The target was an ArsR family transcriptional regulator from Halobacteriales.

Target sequence: MSEITLRLSGEDGTETRTLNPEEASLVCRPTTIELLRTIAREDPSSIRETARLVDRDVRQVHDNLWTLGGEGLVEFERDGRSRRPVVDYDEIELEIGL

Starting antibody Fv, numbered sequentially along each chain: VH: QVQLVQSGAEVKKPGASVKVSCKASGYDFTSYYLHWVRQAPGQGLEWIGYIGLSSDYPYYNQKFKNRVTMTRDTSTSTAYMELSRLRSEDTAVYYCARHDGPGFGPNGPLGIWGQGTTLTVSS VL: DIQMTQSPSSLSASVGDRVTITCKASQSEDDYDSEYSNWYQQKPGKAPKLLIYAVSKLQSGVPSRFSGSGSGTDFTLTISPVQAEDFATYYCQQFDLMELTFGAGTKLELK

Predicted structure:
């Protein structure tokens, strides 16, 4: 049985998941990687600030972040009237069984 | 020909569980989030939760999170919603719905709806 | 959590009238979250039907007499001119973080 395993590691421990190929594709997209790194490194206060940091259209970044949120890769916190994206892990490991 | 076809009506007693199915056709099942929404008689729409690209990460309305389980079977293109410890207040029509377009996350508009499954909970 | 207040709860109109249904969110969003306000029509015994998405965009196959507008906390659905087949209940819907919230509904009754 071919499995794709995702590990998310951070200060609170390691979370392990089994992914299908579409989920693995999402994780590996250059735009996903850039967003996750920006959020983890810069700790932006809003989706709009995140879009400015990656120099992308706010609508596109918003759609991307909500997709990542639906997959549990990004969480959101209310910060006043804004939505603050949160990444609570430091490393991603992807293992693809053949 | 995108379709969501739900299982038939259910009658349950308080304390029981129900599992409603939603069979999808006409699109790539693994590329979309599926939501569940219910409507009690004479009442408005109430969102229950969604299940997305991974069955390990459903997201539930906090009101239901201790009683609901959402799963899917990608081999049959079928999503399931199980509601446990049923009460008379759970009497409602239960809908599955899909967001539009693969470019939306779970926050996309719900453009495709199943026909609904009537659940009656009575002693 | 965002609370949605939809008004009126019901209204009556004649064919040819212009009607406006409003939906007010308890919070205004600085990010594009409020840009995902949607409107649905539901007829008795039927599933809801998406009419308007992203505040003002008309869903494919929906007549142009339906329109949406709004910003901040205030959103409107306008039907002009009202047709006999528009008798239905209308719901606004918005996302709050990862959750969907529906308005309580507005029943449009034709005279």
């Amino acid at each position: 049985m071919s499995e794709i395993t995702l590990r998310l590691s951070g200060e609170d421990g390691t979370e392990t998941r089994t992914l299908n190929p579409e989920e693995a594709s999402l994780v590996c997209r250059p735009t996903t990687i850039e967003l996750l790194r920006t959020i983890a490194r810069e700790d932006p206060s809003s989706i709009r600030e995140t879009a400015r940091l990656v120099d992308r259209d706010v609508r596109q970044v918003h759609d991307n972040l909500w997709t990542l949120g639906g997959e549990g890769l990004v969480e959101f916190e209310r910060d006043g009237r804004s939505r603050r994206p949160v990444v609570d892990y430091d490393e991603i490991e992807l293992e693809i069984g053949l | 020909q995108v379709q969501l076809v739900q299982s038939g009506a259910e009658v349950k007693k308080p304390g029981a569980s129900v599992k409603v199915s939603c069979k999808a056709s006409g699109y790539d099942f693994t590329s979309y989030y599926l939501h569940w929404v219910r409507q009690a008689p004479g009442q408005g729409l109430e969102w229950i939760g969604y299940i997305g690209l991974s069955s390990d990460y459903p997201y539930y309305n906090q009101k239901f999170k201790n009683r609901v389980t959402m799963t899917r079977d990608t081999s049959t293109s079928t999503a399931y919603m199980e509601l446990s410890r049923l009460r008379s207040e759970d009497t409602a029509v239960y809908y599955c719905a899909r967001h539009d377009g693969p470019g939306f996350g779970p926050n996309g508009p719900l453009g495709i709806w199943g026909q609904g499954t009537t659940l009656t909970v009575s002693s | 959590d965002i609370q949605m207040t939809q008004s009126p709860s019901s209204l009556s109109a004649s064919v040819g009238d212009r009607v406006t249904i409003t939906c007010k969110a308890s919070q205004s969003e600085d990010d594009y979250d409020s840009e995902y306000s949607n409107w649905y029509q539901q007829k008795p015994g039927k599933a809801p039907k998406l009419l308007i998405y992203a505040v003002s965009k008309l869903q494919s196959g929906v007549p142009s007499r339906f329109s949406g507008s709004g910003s901040g906390t205030d959103f409107t659905l306008t039907i002009s001119p009202v047709q006999a087949e528009d008798f239905a209940t209308y719901y606004c819907q918005q996302f709050d973080l990862m959750e969907l919230t529906f308005g309580a509904g507005t029943k449009l009754e034709l005279k």

All structures and changes in binding described here were computed predictions, not measurements.

The first design combined heavy-chain S55N and N107T with light-chain D31Y. In the starting antibody, the initial reference, heavy-chain Ser55 had no steady target contact and Asn107 rested against target Trp66. Light-chain Asp31 lay against target Ser46 and Ile47 and hydrogen-bonded to the backbone of Ile47, Arg48 and Arg83. The combination was predicted to weaken binding and was set aside. No reliable pose emerged. A bulky tyrosine may have been unable to replace the aspartate's hydrogen bonds, but its effect was not isolated.

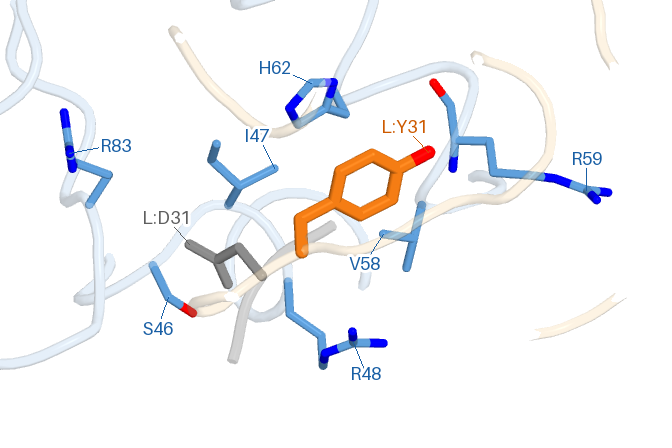
Light-chain D31Y is shown near target Ser46, Ile47, Arg48 and Arg83, with the old side chain in gray, the new one in orange and target residues in blue. In every panel, a dashed line is a polar contact in that particular model; the description keeps to bonds found in a majority of the models.

Light-chain Q27Y replaced a glutamine that only grazed target Arg78 and Arg81. Predicted binding was essentially unchanged, and the reference stayed. The tyrosine leaned on target Arg81 and hydrogen-bonded to the backbone of Arg81 and Ser82, while light-chain Asp30 lost a backbone hydrogen bond to target Arg48. The gains and losses may have cancelled.

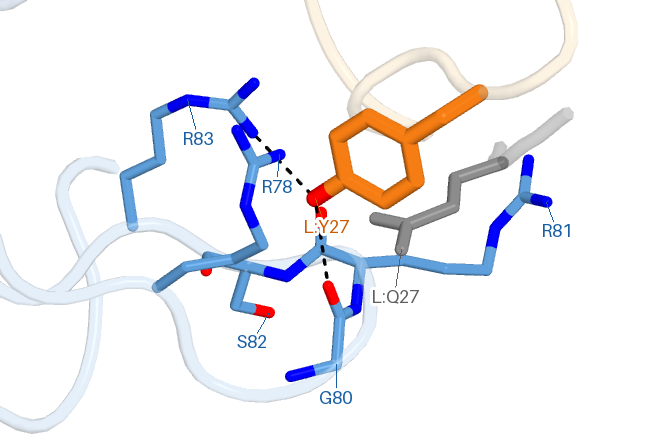
Light-chain Q27Y is shown with target Arg78, Arg81 and Ser82.

Heavy-chain G52H put a histidine in CDR-H2, where glycine had made marginal contact with target Glu71. This substitution was expected to reduce affinity and was not kept. The complex could not be modelled with confidence, although a plausible explanation was that the loop needed glycine's small size or backbone freedom.

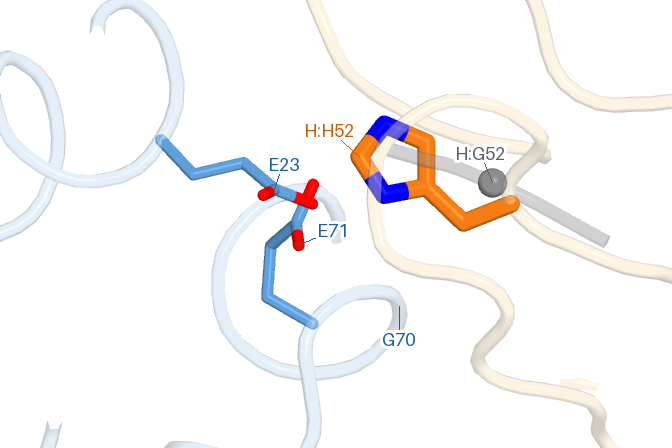
Heavy-chain G52H is shown with target Glu23, Gly70 and Glu71.

Heavy-chain Y33L changed a CDR-H1 tyrosine that covered target Gly70 and hydrogen-bonded to Glu71 and the backbone of Thr67. Leucine was predicted to impair binding, so tyrosine remained. The new contacts were uncertain, but leucine lacks both a hydroxyl and a flat ring and probably suited this partly polar surface less well.

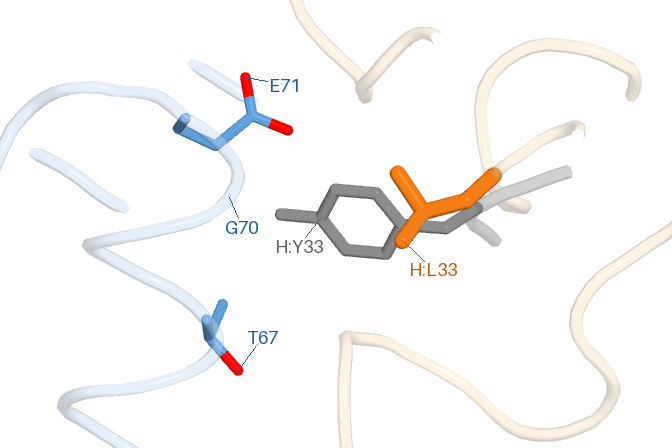
Heavy-chain Y33L is shown with target Thr67, Gly70 and Glu71.

The next design joined heavy-chain P58T and N107T to light-chain F95Y. Heavy-chain Pro58 had no stable contact, heavy-chain Asn107 touched target Trp66, and light-chain Phe95 brushed target Arg83. Together the substitutions were predicted to strengthen binding greatly, and this design became the reference. Light-chain Tyr95 and heavy-chain Thr107 both packed against target Trp66, while heavy-chain Thr58 still had no steady partner. Heavy-chain Tyr50 also gained a hydrogen bond to the backbone of target Gly70. A better fit around the tryptophan was a likely cause, although no single substitution could be credited.

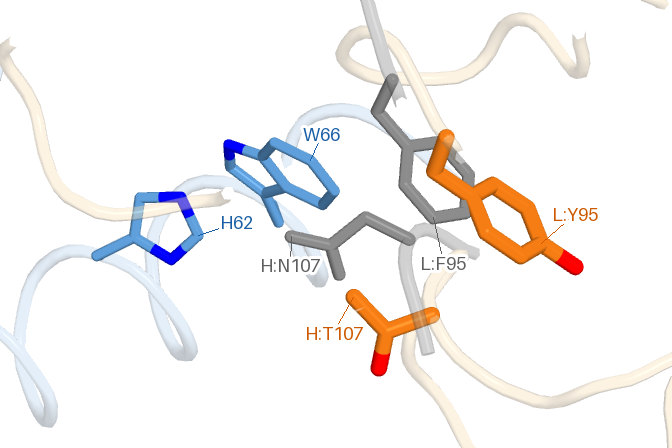
Heavy-chain N107T and light-chain F95Y are shown with target His62 and Trp66.

Heavy-chain G108S was then paired with light-chain E35R. The glycine had no regular contact with the target, whereas the glutamate formed a salt bridge with target Arg59. The pair was expected to enhance affinity, and both were carried into the reference. Heavy-chain Ser108 found no steady partner, but light-chain Arg35 formed a salt bridge with target Asp63. Because this target helix presented both charges, reversing the binder's charge exchanged one partner for another. The new pairing may have been more favorable, or the serine may have helped indirectly by shaping CDR-H3.

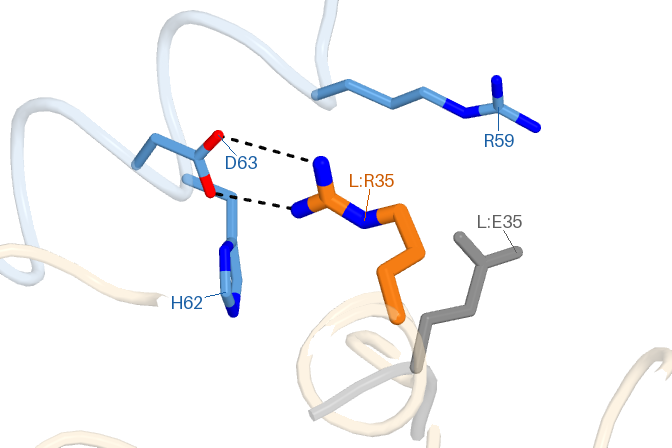
Light-chain E35R is shown with target Arg59, His62 and Asp63.

Another design combined heavy-chain Y50D and P106H with light-chain L97W. Heavy-chain Tyr50 lay on target Gly70 and bonded to its backbone, and heavy-chain Pro106 met target Asp63 and Trp66. Light-chain Leu97 nestled among target Ile47, His62, Trp66, Phe76 and Arg83. The changes were predicted to impair binding severely and were discarded. No dependable pose was obtained. Tryptophan may have been too large for the leucine's enclosed site, though either heavy-chain substitution could also have disrupted packing.

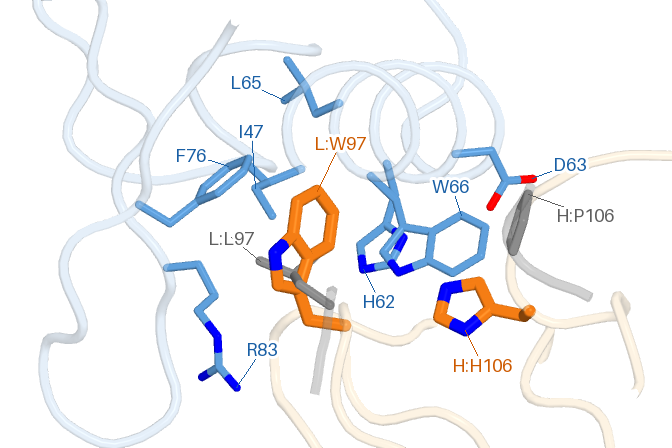
Light-chain L97W and heavy-chain P106H are shown with target Ile47, His62, Asp63, Trp66, Phe76 and Arg83.

Heavy-chain G103L added a side chain at a CDR-H3 position that had no steady target contact. It was predicted to improve binding and entered the reference. The leucine packed against target Glu22, Glu23, Leu26 and Thr67. Beside it, heavy-chain Pro102 reached target Glu22, and the backbone of heavy-chain Phe104 hydrogen-bonded to target Thr67. The gain belonged to this substitution alone and probably came from covering unused surface, since even glutamates offer nonpolar carbons for a leucine to lie against.

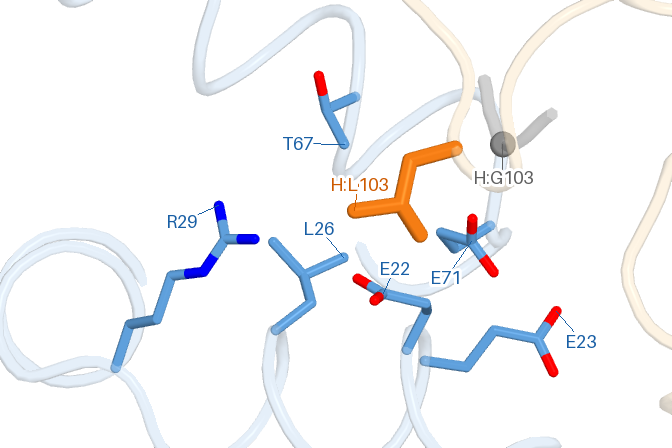
Heavy-chain G103L is shown with target Glu22, Glu23, Leu26 and Thr67.

Light-chain M98D placed a charge where methionine had rested on target Gly69 and Phe76. This was expected to reduce affinity sharply, and methionine was retained. The aspartate still touched target Gly69 and formed a salt bridge with Arg83, but no longer packed against Phe76. The ion pair apparently could not repay the lost hydrophobic contact and the cost of stripping water from a carboxylate.

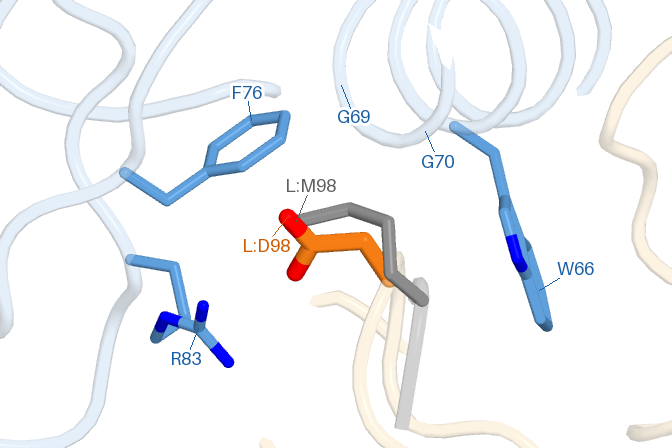
Light-chain M98D is shown with target Gly69, Phe76 and Arg83.

Light-chain Y95V shortened the CDR-L3 residue that lay against target Trp66. The substitution was predicted to weaken binding greatly, leaving the reference unchanged. Valine still touched the tryptophan, while contacts shifted around heavy-chain Tyr33 and Ser54. A small branched side chain probably could not reproduce the broad, polar-tipped surface of tyrosine, even though contact persisted.

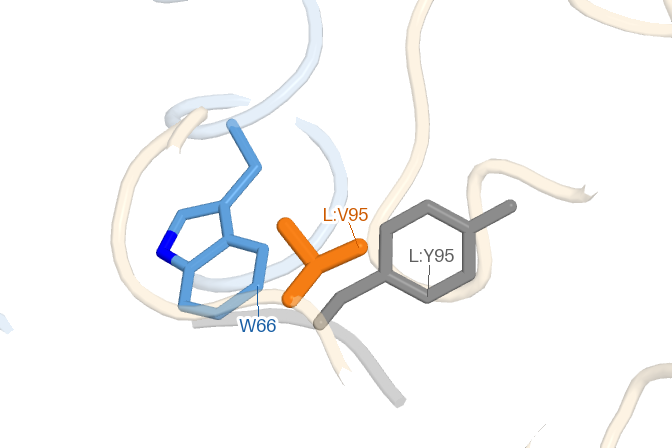
Light-chain Y95V is shown with target Trp66.

Heavy-chain F104L was next combined with light-chain D31Y. The phenylalanine packed against target Trp66 and Gly70 and bonded through its backbone to Thr67, while the aspartate made a hydrogen-bond network with target Ser46, Ile47 and Arg48. The pair was predicted to impair binding and was dropped. Heavy-chain Leu104 kept the same partners, but light-chain Tyr31 left the network and lay against target His62. Loss of that network seemed the likelier cause, although the smaller leucine could have contributed.

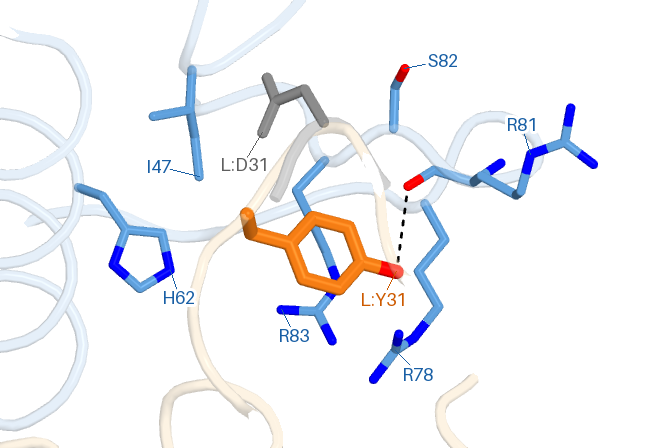
Light-chain D31Y is shown with target Ile47, His62 and Arg83, with the old binder overlaid on the new pose.

Heavy-chain P106R accompanied light-chain D31L and R35I in the following design. The proline touched target Trp66 and the aspartate held target Ser46 through Arg48, while light-chain Arg35 by now only skimmed target Arg59. These substitutions were expected to reduce affinity and were not adopted. Heavy-chain Arg106 kept contact with target Trp66 and added a salt bridge to Asp63. However, light-chain Leu31 scarcely reached target Arg48, and light-chain Ile35 had no stable contact. Once again, a weaker prediction coincided with removal of the aspartate, suggesting that its hydrogen bonds mattered.

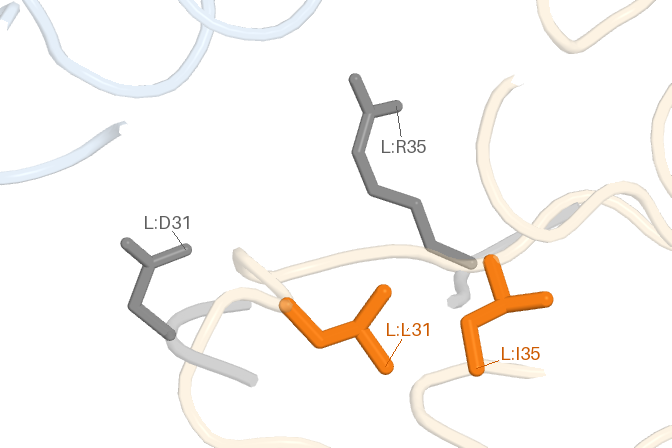
Light-chain D31L and R35I are shown with the old binder overlaid on the new pose and no target residue near enough to draw.

Light-chain Y95D exchanged the tyrosine beside target Trp66 for a small acidic residue. It was predicted to weaken binding, and the reference stood. The aspartate both touched the tryptophan and hydrogen-bonded to it. That bond may explain why the predicted loss was milder than with valine, but it apparently did not make up for the missing ring.

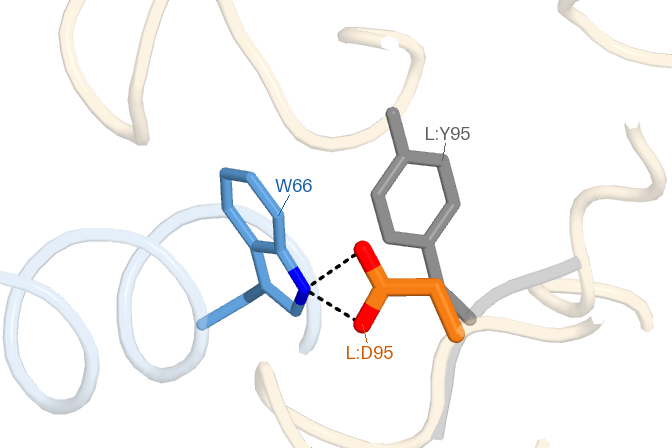
Light-chain Y95D is shown with target Trp66.

A further design carried heavy-chain L103H and G105M with light-chain D96W. Heavy-chain Leu103 covered target Glu22, Glu23, Leu26 and Thr67, and heavy-chain Gly105 lightly touched target Trp66 and Thr67. Light-chain Asp96 formed salt bridges with target Arg78 and Arg83. The set was predicted to impair binding and was not retained. Heavy-chain Met105 gained contact with target Asp63, but the histidine kept only target Thr67, and the new tryptophan hardly met target Arg78. The lost packing and charge pairing probably outweighed the added contact.

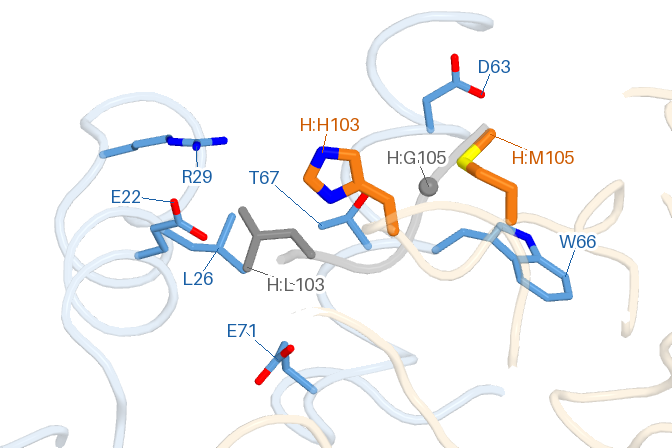
Heavy-chain L103H and G105M are shown with target Glu22, Leu26, Asp63, Trp66 and Thr67.

Heavy-chain S31T and F104Y were introduced with light-chain Y95G. The serine grazed target Asn20, the phenylalanine contacted target Trp66, Thr67 and Gly70, and the tyrosine lay against target Trp66. The combination was expected to reduce affinity greatly and was rejected. Both new heavy-chain residues kept their predecessors' contacts, whereas light-chain Gly95 nearly lost touch with the tryptophan. In light of the valine and aspartate designs, removal of the light-chain tyrosine was the most likely cause.

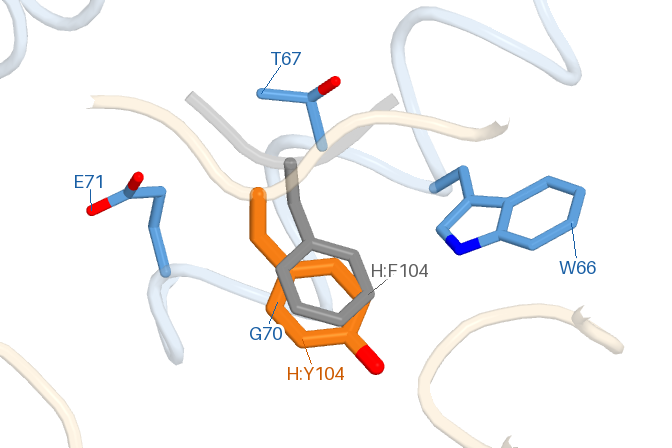
Heavy-chain F104Y is shown with target Trp66, Thr67 and Gly70.

Heavy-chain Y50F and light-chain Y36F each removed a hydroxyl. Heavy-chain Tyr50 had hydrogen-bonded to the backbone of target Gly70, while light-chain Tyr36 had bonded to target Asp63 and packed against Asp63 and Trp66. The pair was predicted to weaken binding severely, and both tyrosines stayed. Heavy-chain Phe50 still lay on target Gly70 without the bond, and light-chain Phe36 had no steady contact. At least one hydroxyl therefore seemed important, though the design did not reveal which.

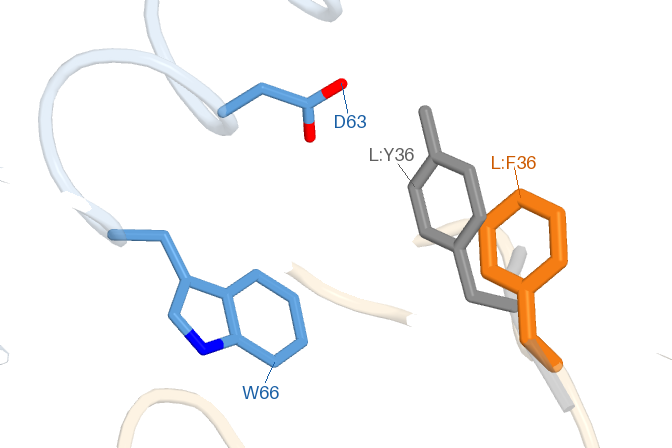
Light-chain Y36F is shown with target Asp63 and Trp66.

The best design overall carried heavy-chain P58T, G103L, N107T and G108S with light-chain E35R and F95Y. Its interface was modelled with confidence, and its substitutions were together predicted to strengthen binding greatly over the start.

Final sequence: VH: QVQLVQSGAEVKKPGASVKVSCKASGYDFTSYYLHWVRQAPGQGLEWIGYIGLSSDYTYYNQKFKNRVTMTRDTSTSTAYMELSRLRSEDTAVYYCARHDGPLFGPTSPLGIWGQGTTLTVSS VL: DIQMTQSPSSLSASVGDRVTITCKASQSEDDYDSRYSNWYQQKPGKAPKLLIYAVSKLQSGVPSRFSGSGSGTDFTLTISPVQAEDFATYYCQQYDLMELTFGAGTKLELK

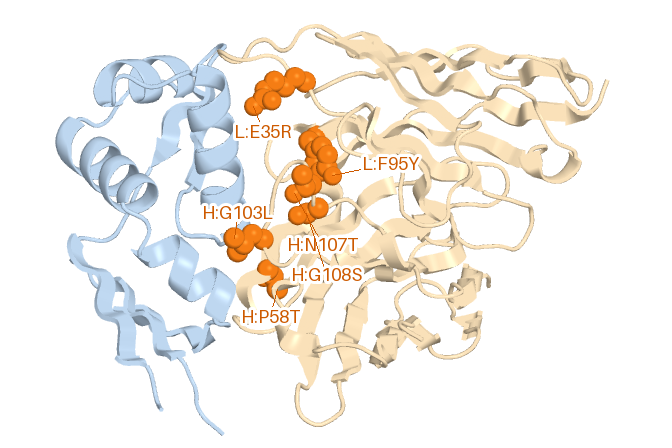
The whole final complex is shown with the target in pale blue, the binder in pale orange and side chains that differ from the start as orange spheres.

Against this target, the predictions favored close packing around target Trp66 and Phe76, supplied by tyrosine at light-chain 95, leucine at light-chain 97 and methionine at light-chain 98, alongside heavy-chain Phe104 and Pro106. They also favored leucine at heavy-chain 103 to cover the patch around target Leu26. Around this core, they preferred well-placed polar groups: tyrosines at heavy-chain 33 and 50 facing target Glu71 and Gly70, tyrosine at light-chain 36 facing target Asp63, aspartate at light-chain 31 for target Ser46 through Arg48, and aspartate at light-chain 96 for target Arg78 and Arg83. The evidence was most direct for heavy-chain 33 and 103 and light-chain 95 and 98, which were each changed alone.

The predictions disfavored shrinking light-chain Tyr95, putting an acidic side chain against target Phe76 and adding bulk at heavy-chain Gly52. Less directly, they argued against enlarging light-chain Leu97 or removing the hydrogen-bonding hydroxyls and carboxylates. A new salt bridge or peripheral contact did not rescue predicted affinity in designs that gave up these interactions.